Student: What is the starting design, and how does it sit? It is an 82-residue minibinder against a PqiC family protein from Variovorax.

Target sequence: MTPSHSLSNRPVGAGRRASSPSRRPWALAAATLGALLALGGCAGSGPPAYFTLAEPVPPAEVLRAPGQSPLAIELAPLQMPERWARPQLVVRQAGEAQGRAHILETARWTSTFESELRDALSAGVAGRLSALDQSRTPAPRGQVVYRVSVQMVDFDAELGGQVRAAFNWTLRRADSDERALACGLAFNQPAPDGVDGVALATRRISGQLAAAIARGIAALADSRPATGADAGSCR

Starting binder: SDDDGAGGFDRKFMENFLRNFIKRFGENVTDEDFEEIMDILEEFAKSLPPDIDPQEQNEKIMAKFMELLDEIDKRKAAEDDQ

A model of the two together, with the target as the first chain:
Amino acid sequence: MTPSHSLSNRPVGAGRRASSPSRRPWALAAATLGALLALGGCAGSGPPAYFTLAEPVPPAEVLRAPGQSPLAIELAPLQMPERWARPQLVVRQAGEAQGRAHILETARWTSTFESELRDALSAGVAGRLSALDQSRTPAPRGQVVYRVSVQMVDFDAELGGQVRAAFNWTLRRADSDERALACGLAFNQPAPDGVDGVALATRRISGQLAAAIARGIAALADSRPATGADAGSCR
Amino acid sequence: SDDDGAGGFDRKFMENFLRNFIKRFGENVTDEDFEEIMDILEEFAKSLPPDIDPQEQNEKIMAKFMELLDEIDKRKAAEDDQ
């Protein structure tokens, strides 16, 4: 009897067992695909950008020192068309027809545009006059109060172009029934850097408007005519 | 107005703005008066330097607008005052 007839007779089995170790390349391929999908998912989930309009008053723009005859302002609620009175930046792409706008979900003011602009104007006007806005912080007794009403009439923010805005504003002493000024202003600021450029241009316009209002109040407080470049065009 | 190139007078934007101003503060300005005002402003804008700073252009246009409103008020007061 020859043990050699055990036949190493798994000639087929040896080949088939070698095939099993080749499954490892598929496991590596599946892991590689899973890693690629995870990377793709992460790239799409950035947070929104948030912008403010308020900025410090430049010292050179302070029109009235704290030691001068004190005054207070009272800024009425800002009037603004509802299409812009939202947290999202509202923009137009270059070359789009007027009347088409994009409401951006990923670029926002830190509150509504109306609230951001009102807060920026309050701080910007009061700071230039060394005054308080008594709609926000009680003013000391005996101060002359100047009531300010602002309307944004139009706003057009073109990405990579410019921001344009038009305002009317009025001024009255709180102890008078008569309007002292009715003024109109239009502003243009370049916005070359997309959404960030629009936000910066809008901030600059907010500062220009605050400066014009402050100049108009200072002129009235000093018994001077408010004129052209000082306060906007007024009657 | 439309062909002054970059920074030219945008009549549609200014008309919307100035019409709103008149509705609030410029009673007695007729539609004919307003169209004449807008025609004068467009010609005035063409008389300005073509490279004028856009903000300076806005200021000059607004100043001219107020002059035209004052002229209308004076004319109508003279017509009523016999």

Tutor: Every structure here is computed, and every effect on binding comes from a prediction of the interface rather than a measurement. The binder's first helix lays Phe13, Phe17, Phe21 and Phe25 across the target's strands. Its third helix hydrogen-bonds to the backbone of target Ala186 through Gln55 and Asn58, then runs toward target Arg235. This design is our first baseline.

Student: What happens with Phe13Trp, Pro54Glu, Leu69Lys and Asp70Glu together?

Tutor: The design ranks far lower, with no reliable placement on the target. In the baseline, Phe13 lies against the target's 164–166 strand, Pro54 against target Asn188 and Leu69 against target Arg235. Lysine might repel that arginine, but no replacement can be singled out.

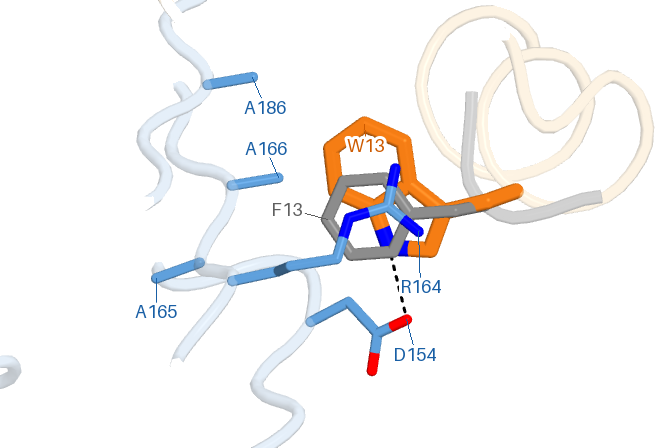
Phe13Trp near target Asp154, Arg164 and Ala166, with the old side chain gray, the new one orange and target residues blue. Throughout, dashed lines are the polar contacts of just the one model drawn; the discussion ignores those that don't recur across predictions.

Student: And Phe17His alone?

Tutor: It is predicted to be beneficial and becomes the baseline. Histidine keeps most of phenylalanine's packing, including target Val153 and Ala166, and adds hydrogen bonds to the target's Phe167 backbone and Asn168. The site seems to suit a flat ring that can also engage polar groups.

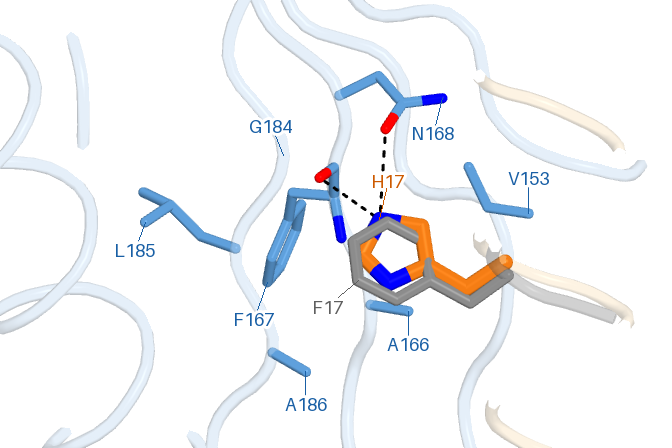
Phe17His among target Val153, Ala166, Phe167 and Asn168.

Student: What about Phe13Gly?

Tutor: That is predicted to be strongly deleterious, leaving no dependable pose. Glycine removes the ring covering target Asp154, Arg164, Ala165 and Ala166, and its flexibility may also loosen the helix.

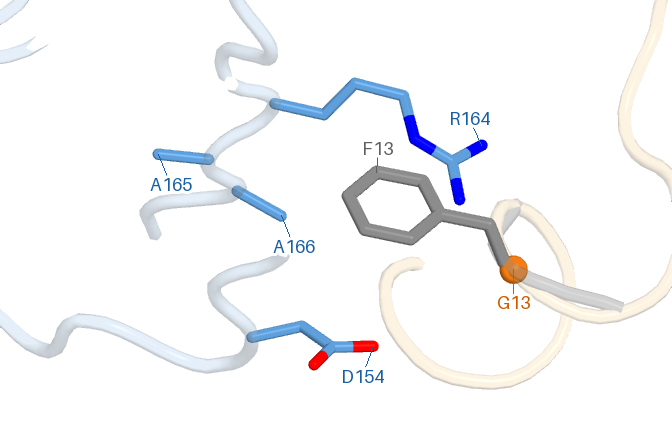
Phe13Gly laid onto the earlier pose, beside target Asp154, Arg164 and Ala166.

Student: How do Asn58His, Met62Leu, Met66Glu and Leu69Asp fare in the third helix?

Tutor: They rank far lower. His58 loses asparagine's hydrogen bonds to target Ala186 and Asn188, while Leu62 leaves target Gly184 and Ser233 for Leu185. Glu66 bonds to the target's Cys234 backbone and Asp69 forms a salt bridge with Arg235, but these gains apparently do not compensate.

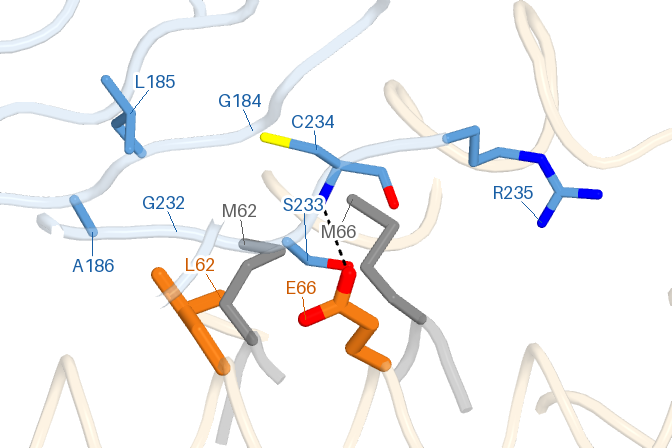
Met66Glu and Met62Leu near target Leu185, Ser233 and Cys234.

Student: What does Asn16Pro do?

Tutor: It is predicted to be neutral, so the baseline stays. The hydrogen bond to target Asp154 disappears, and proline only grazes target Val153. That bond looks dispensable, and proline's usual cost in a helix is not evident.

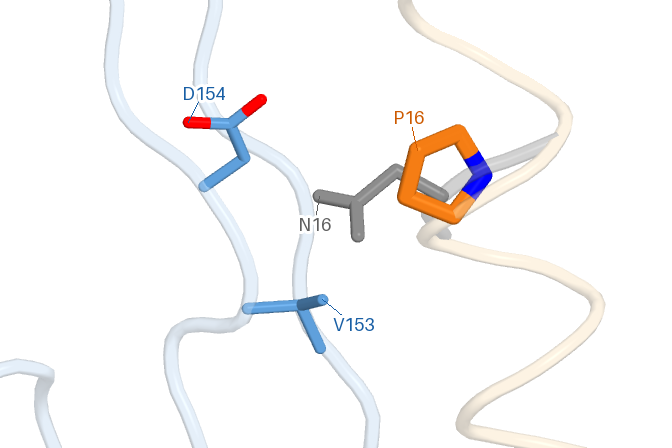
Asn16Pro beside target Val153 and Asp154.

Student: Suppose we combine Asn20Tyr, Arg24Gln, Ala63Leu and Leu69Ala.

Tutor: The design ranks far lower and has no convincing pose. The baseline's Asn20 bonds to target Gln151 and Asn168, Arg24 to Gln79 and Gln151, Ala63 rests on Gly232 and Leu69 on Arg235. Crowding at binder position 20 or 63 is plausible but unproven.

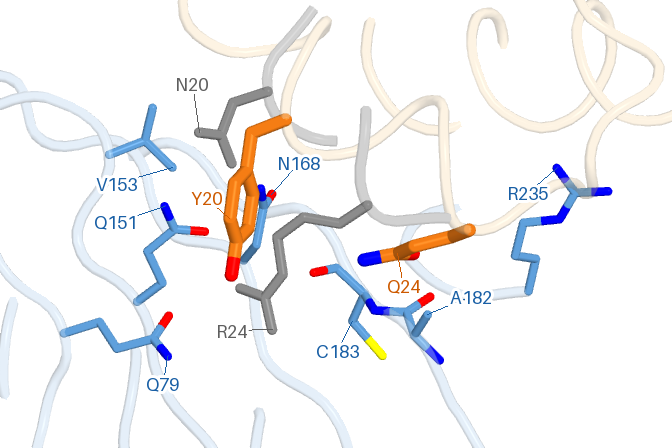
Arg24Gln and Asn20Tyr laid onto the earlier pose, near target Gln79, Gln151 and Asn168.

Student: And Asp10Trp, Asn16Lys, His17Tyr and Asn58Ile?

Tutor: This set is predicted to be strongly deleterious. Trp10 gives up the salt bridge to target Arg164, and Ile58 cannot make asparagine's hydrogen bonds. Tyr17 bonds to target backbone but loses Asn168. Lys16 pairs with target Asp154, yet approaches the like charge of target Arg83. Any of these could contribute.

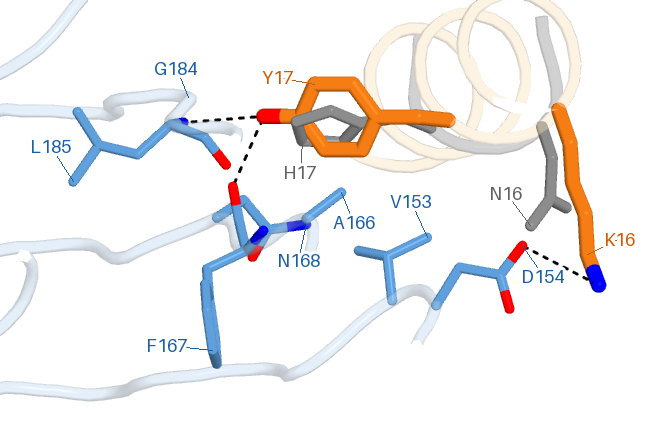
His17Tyr and Asn16Lys near target Asp154, Phe167 and Asn168.

Student: What about Asn16Leu, Asn20Trp, Arg24Val and Leu69Tyr?

Tutor: They rank far below the baseline, without a trustworthy pose. The first three put hydrophobic side chains where the binder hydrogen-bonded to target Asp154, Gln151, Asn168 and Gln79, perhaps a poor match for that polar surface.

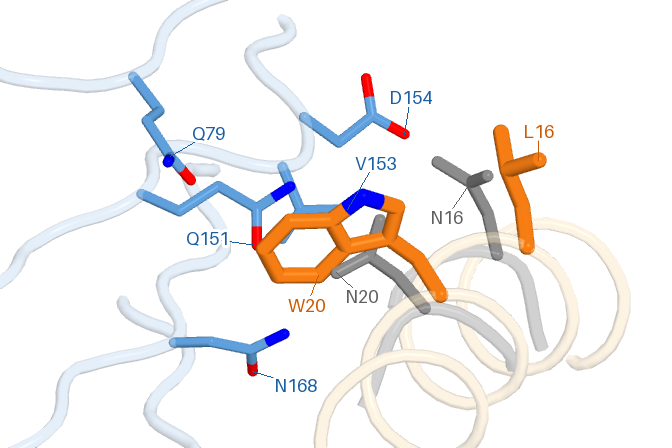
Asn20Trp and Asn16Leu laid onto the earlier pose, near target Gln151, Asp154 and Asn168.

Student: How does Leu69Trp do by itself?

Tutor: It ranks lower. Tryptophan still touches target Arg235, but binder Phe21 loses that arginine and binder Ala63 loses target Gly232. The larger ring may disturb the fit around it.

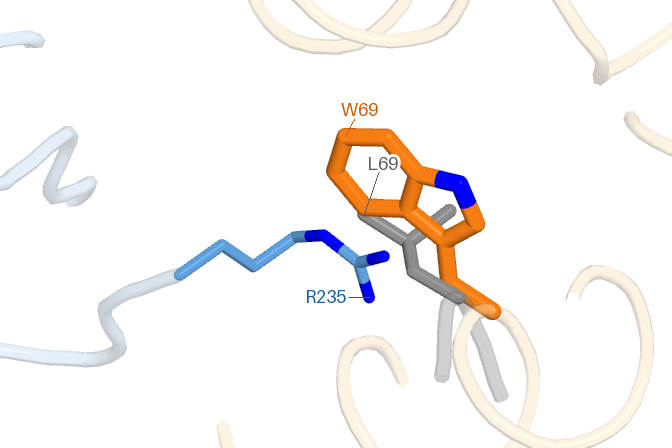
Leu69Trp beside target Arg235.

Student: What follows from Asp10Arg, Phe13Leu, Asn16Gly and Leu69Arg?

Tutor: A far lower rank, and no well-defined pose. In the baseline geometry, the new arginines would face target Arg164 and Arg235, while Leu13 would offer less surface than phenylalanine. Repulsion and poorer packing are both possible causes.

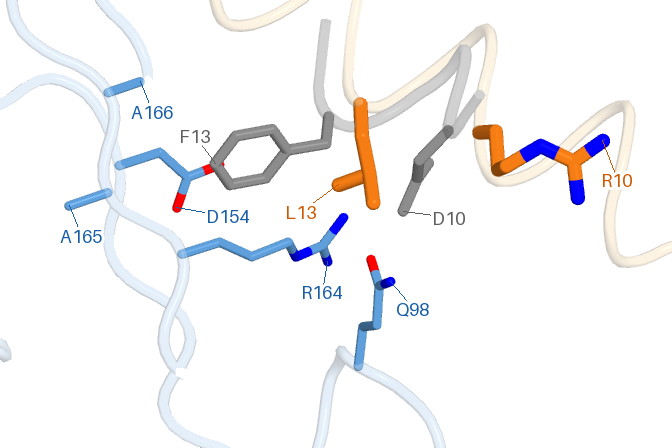
Phe13Leu and Asp10Arg laid onto the earlier pose, near target Gln98, Arg164 and Ala166.

Student: And Phe13Trp, Phe21Tyr, Asp33Glu and Glu59Val?

Tutor: This design ranks higher and becomes the baseline, keeping His17. Trp13 extends the packing to target Phe155 and Asp156. Tyr21 loses target Arg235 but adds a hydrogen bond to the Ala182 backbone. Val59 meets target Leu185, a hydrophobic partner, where glutamate touched Ala229. Position 33 stays off the interface. The gain belongs to the set as a whole.

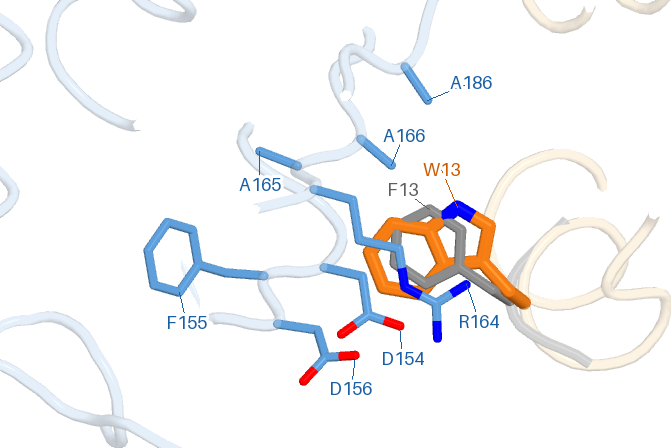
Phe13Trp against target Asp154, Phe155, Asp156 and Arg164.

Student: What happens with Arg24Glu?

Tutor: It is predicted to be neutral and is not kept. Arginine's hydrogen bonds to target Gln79 and Ser149 give way to glancing contact, so they appear to contribute little.

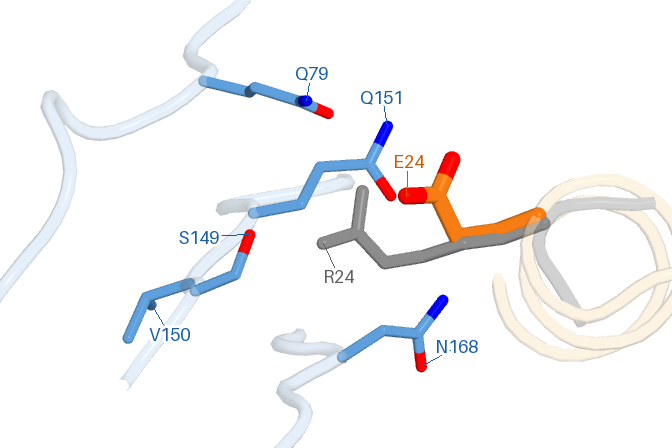
Arg24Glu near target Gln79, Ser149 and Gln151.

Student: And Gln57Asn?

Tutor: It ranks about level, leaving the baseline unchanged. Neither amide makes lasting contact with the target, which probably explains why shortening it matters little.

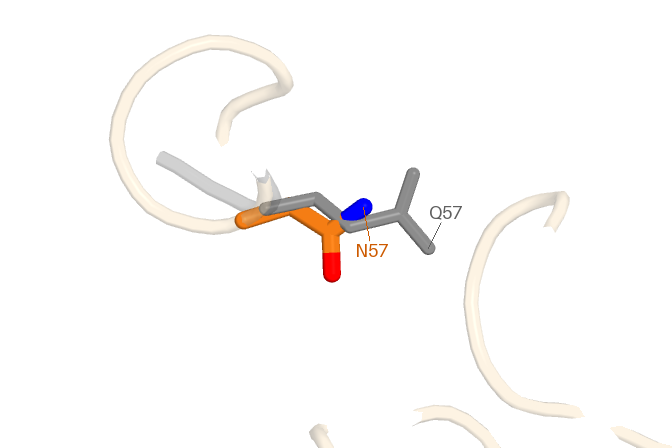
Gln57Asn, with no target residue close enough to show.

Student: What if Trp13Phe restores the original ring?

Tutor: The reversal is predicted to be neutral, and Trp13 stays. Phenylalanine loses target Phe155, Asp156 and Ala165 but keeps Asp154, Arg164 and Ala166. Tryptophan's extra reach therefore seems unnecessary, and the earlier gain probably comes from its companion replacements.

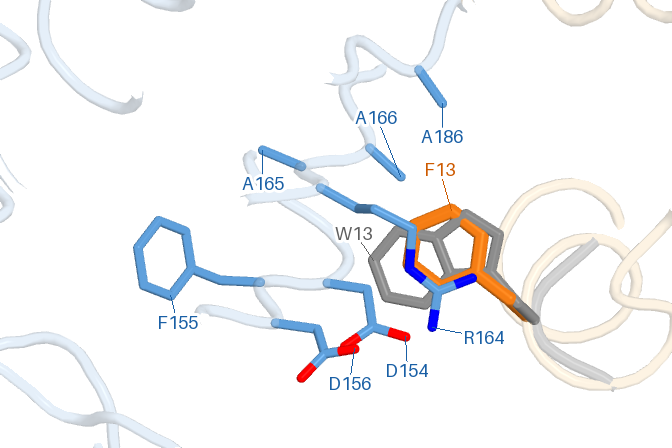
Trp13Phe beside target Asp154, Arg164 and Ala166.

Student: How about Trp13Ser, Arg24Tyr, Val59Met and Met62Gln?

Tutor: The design ranks far lower, and the binder sits differently. Ser13 only brushes target Gln151, Tyr24 moves to target residues 74–77, and Met59 and Gln62 both leave target Leu185. Losing the ring at binder position 13 may be enough, given the glycine result, but that is not isolated here.

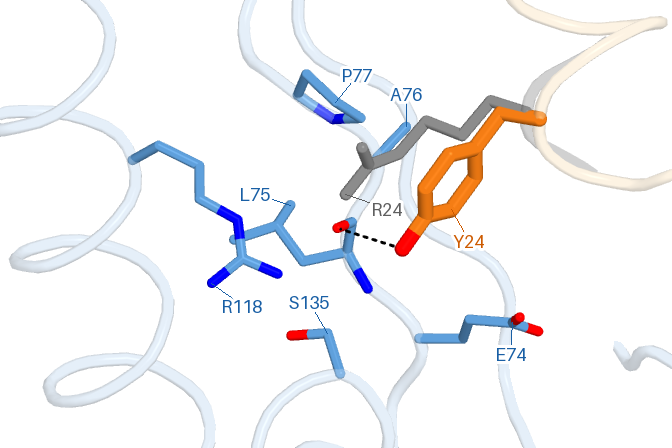
Arg24Tyr, with the old binder laid onto the new pose, near target Glu74, Leu75, Ala76 and Pro77.

Student: And Tyr21His, Arg24His, Glu27Asp and Met62Leu?

Tutor: Together they are predicted to be strongly deleterious. His21 loses the bond to target Ala182 and most of tyrosine's packing, and Leu62 again loses target Gly184 and Ser233. His24 trades hydrogen bonds for contact with target Gln151, while Asp27 keeps the salt bridge to target Arg235. Binder positions 21 and 62 are the likelier causes.

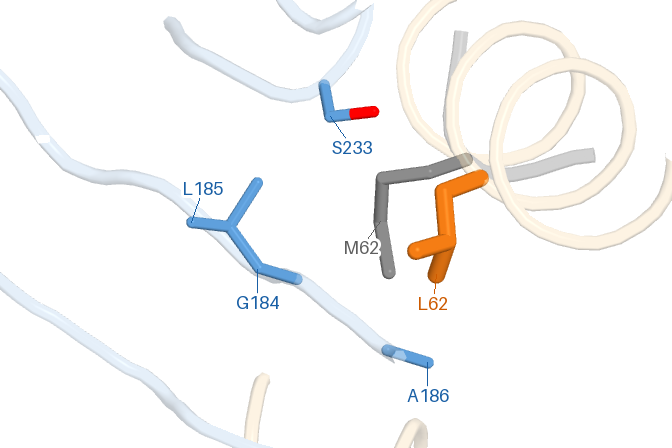
Met62Leu near target Gly184, Leu185, Ala186 and Ser233.

Student: What does Pro54Lys do?

Tutor: It is predicted to be neutral, so the baseline holds. Lysine rests against target Asn188 as proline does, suggesting that this contact needs no particular shape.

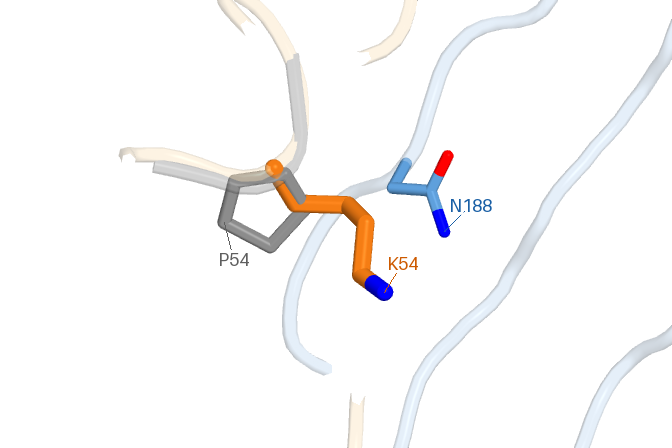
Pro54Lys beside target Asn188.

Student: Which design is best overall?

Tutor: The one carrying Phe13Trp, Phe17His, Phe21Tyr, Asp33Glu and Glu59Val. It ranks far higher than the start, with a confidently predicted interface.

Final binder: SDDDGAGGFDRKWMENHLRNYIKRFGENVTDEEFEEIMDILEEFAKSLPPDIDPQEQNVKIMAKFMELLDEIDKRKAAEDDQ

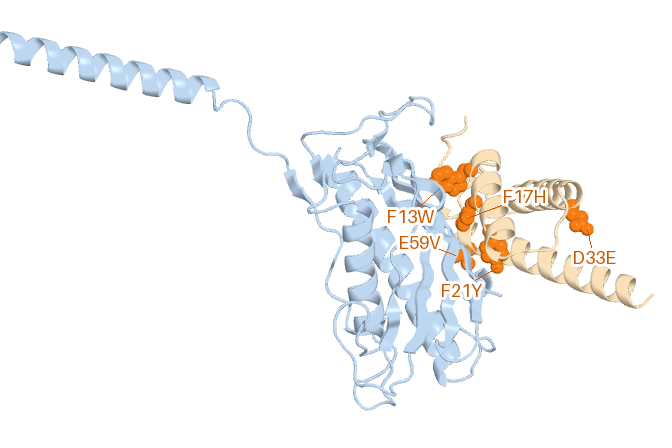
The final complex, with the target pale blue, the binder pale orange and the side chains that differ from the start as orange spheres.

Student: So what does this target want from a binder?

Tutor: The predictions favor rings along the first helix, facing the target's strands. The clearest evidence is for phenylalanine or tryptophan at binder position 13, over target Arg164 and Ala166, and histidine at 17, bonding to target Phe167 and Asn168. Tyr21 and Val59 are favored as part of a set. Asp10 opposite target Arg164, the hydrogen-bonding Asn20 and Asn58, and the flexible Met62 look worth keeping, though they are only changed in combinations. Binder positions 16, 24, 54 and 57 each tolerate a replacement. The predictions argue against removing the ring at 13 or putting tryptophan in place of Leu69 and, less certainly, against positive charges facing target Arg164 and Arg235.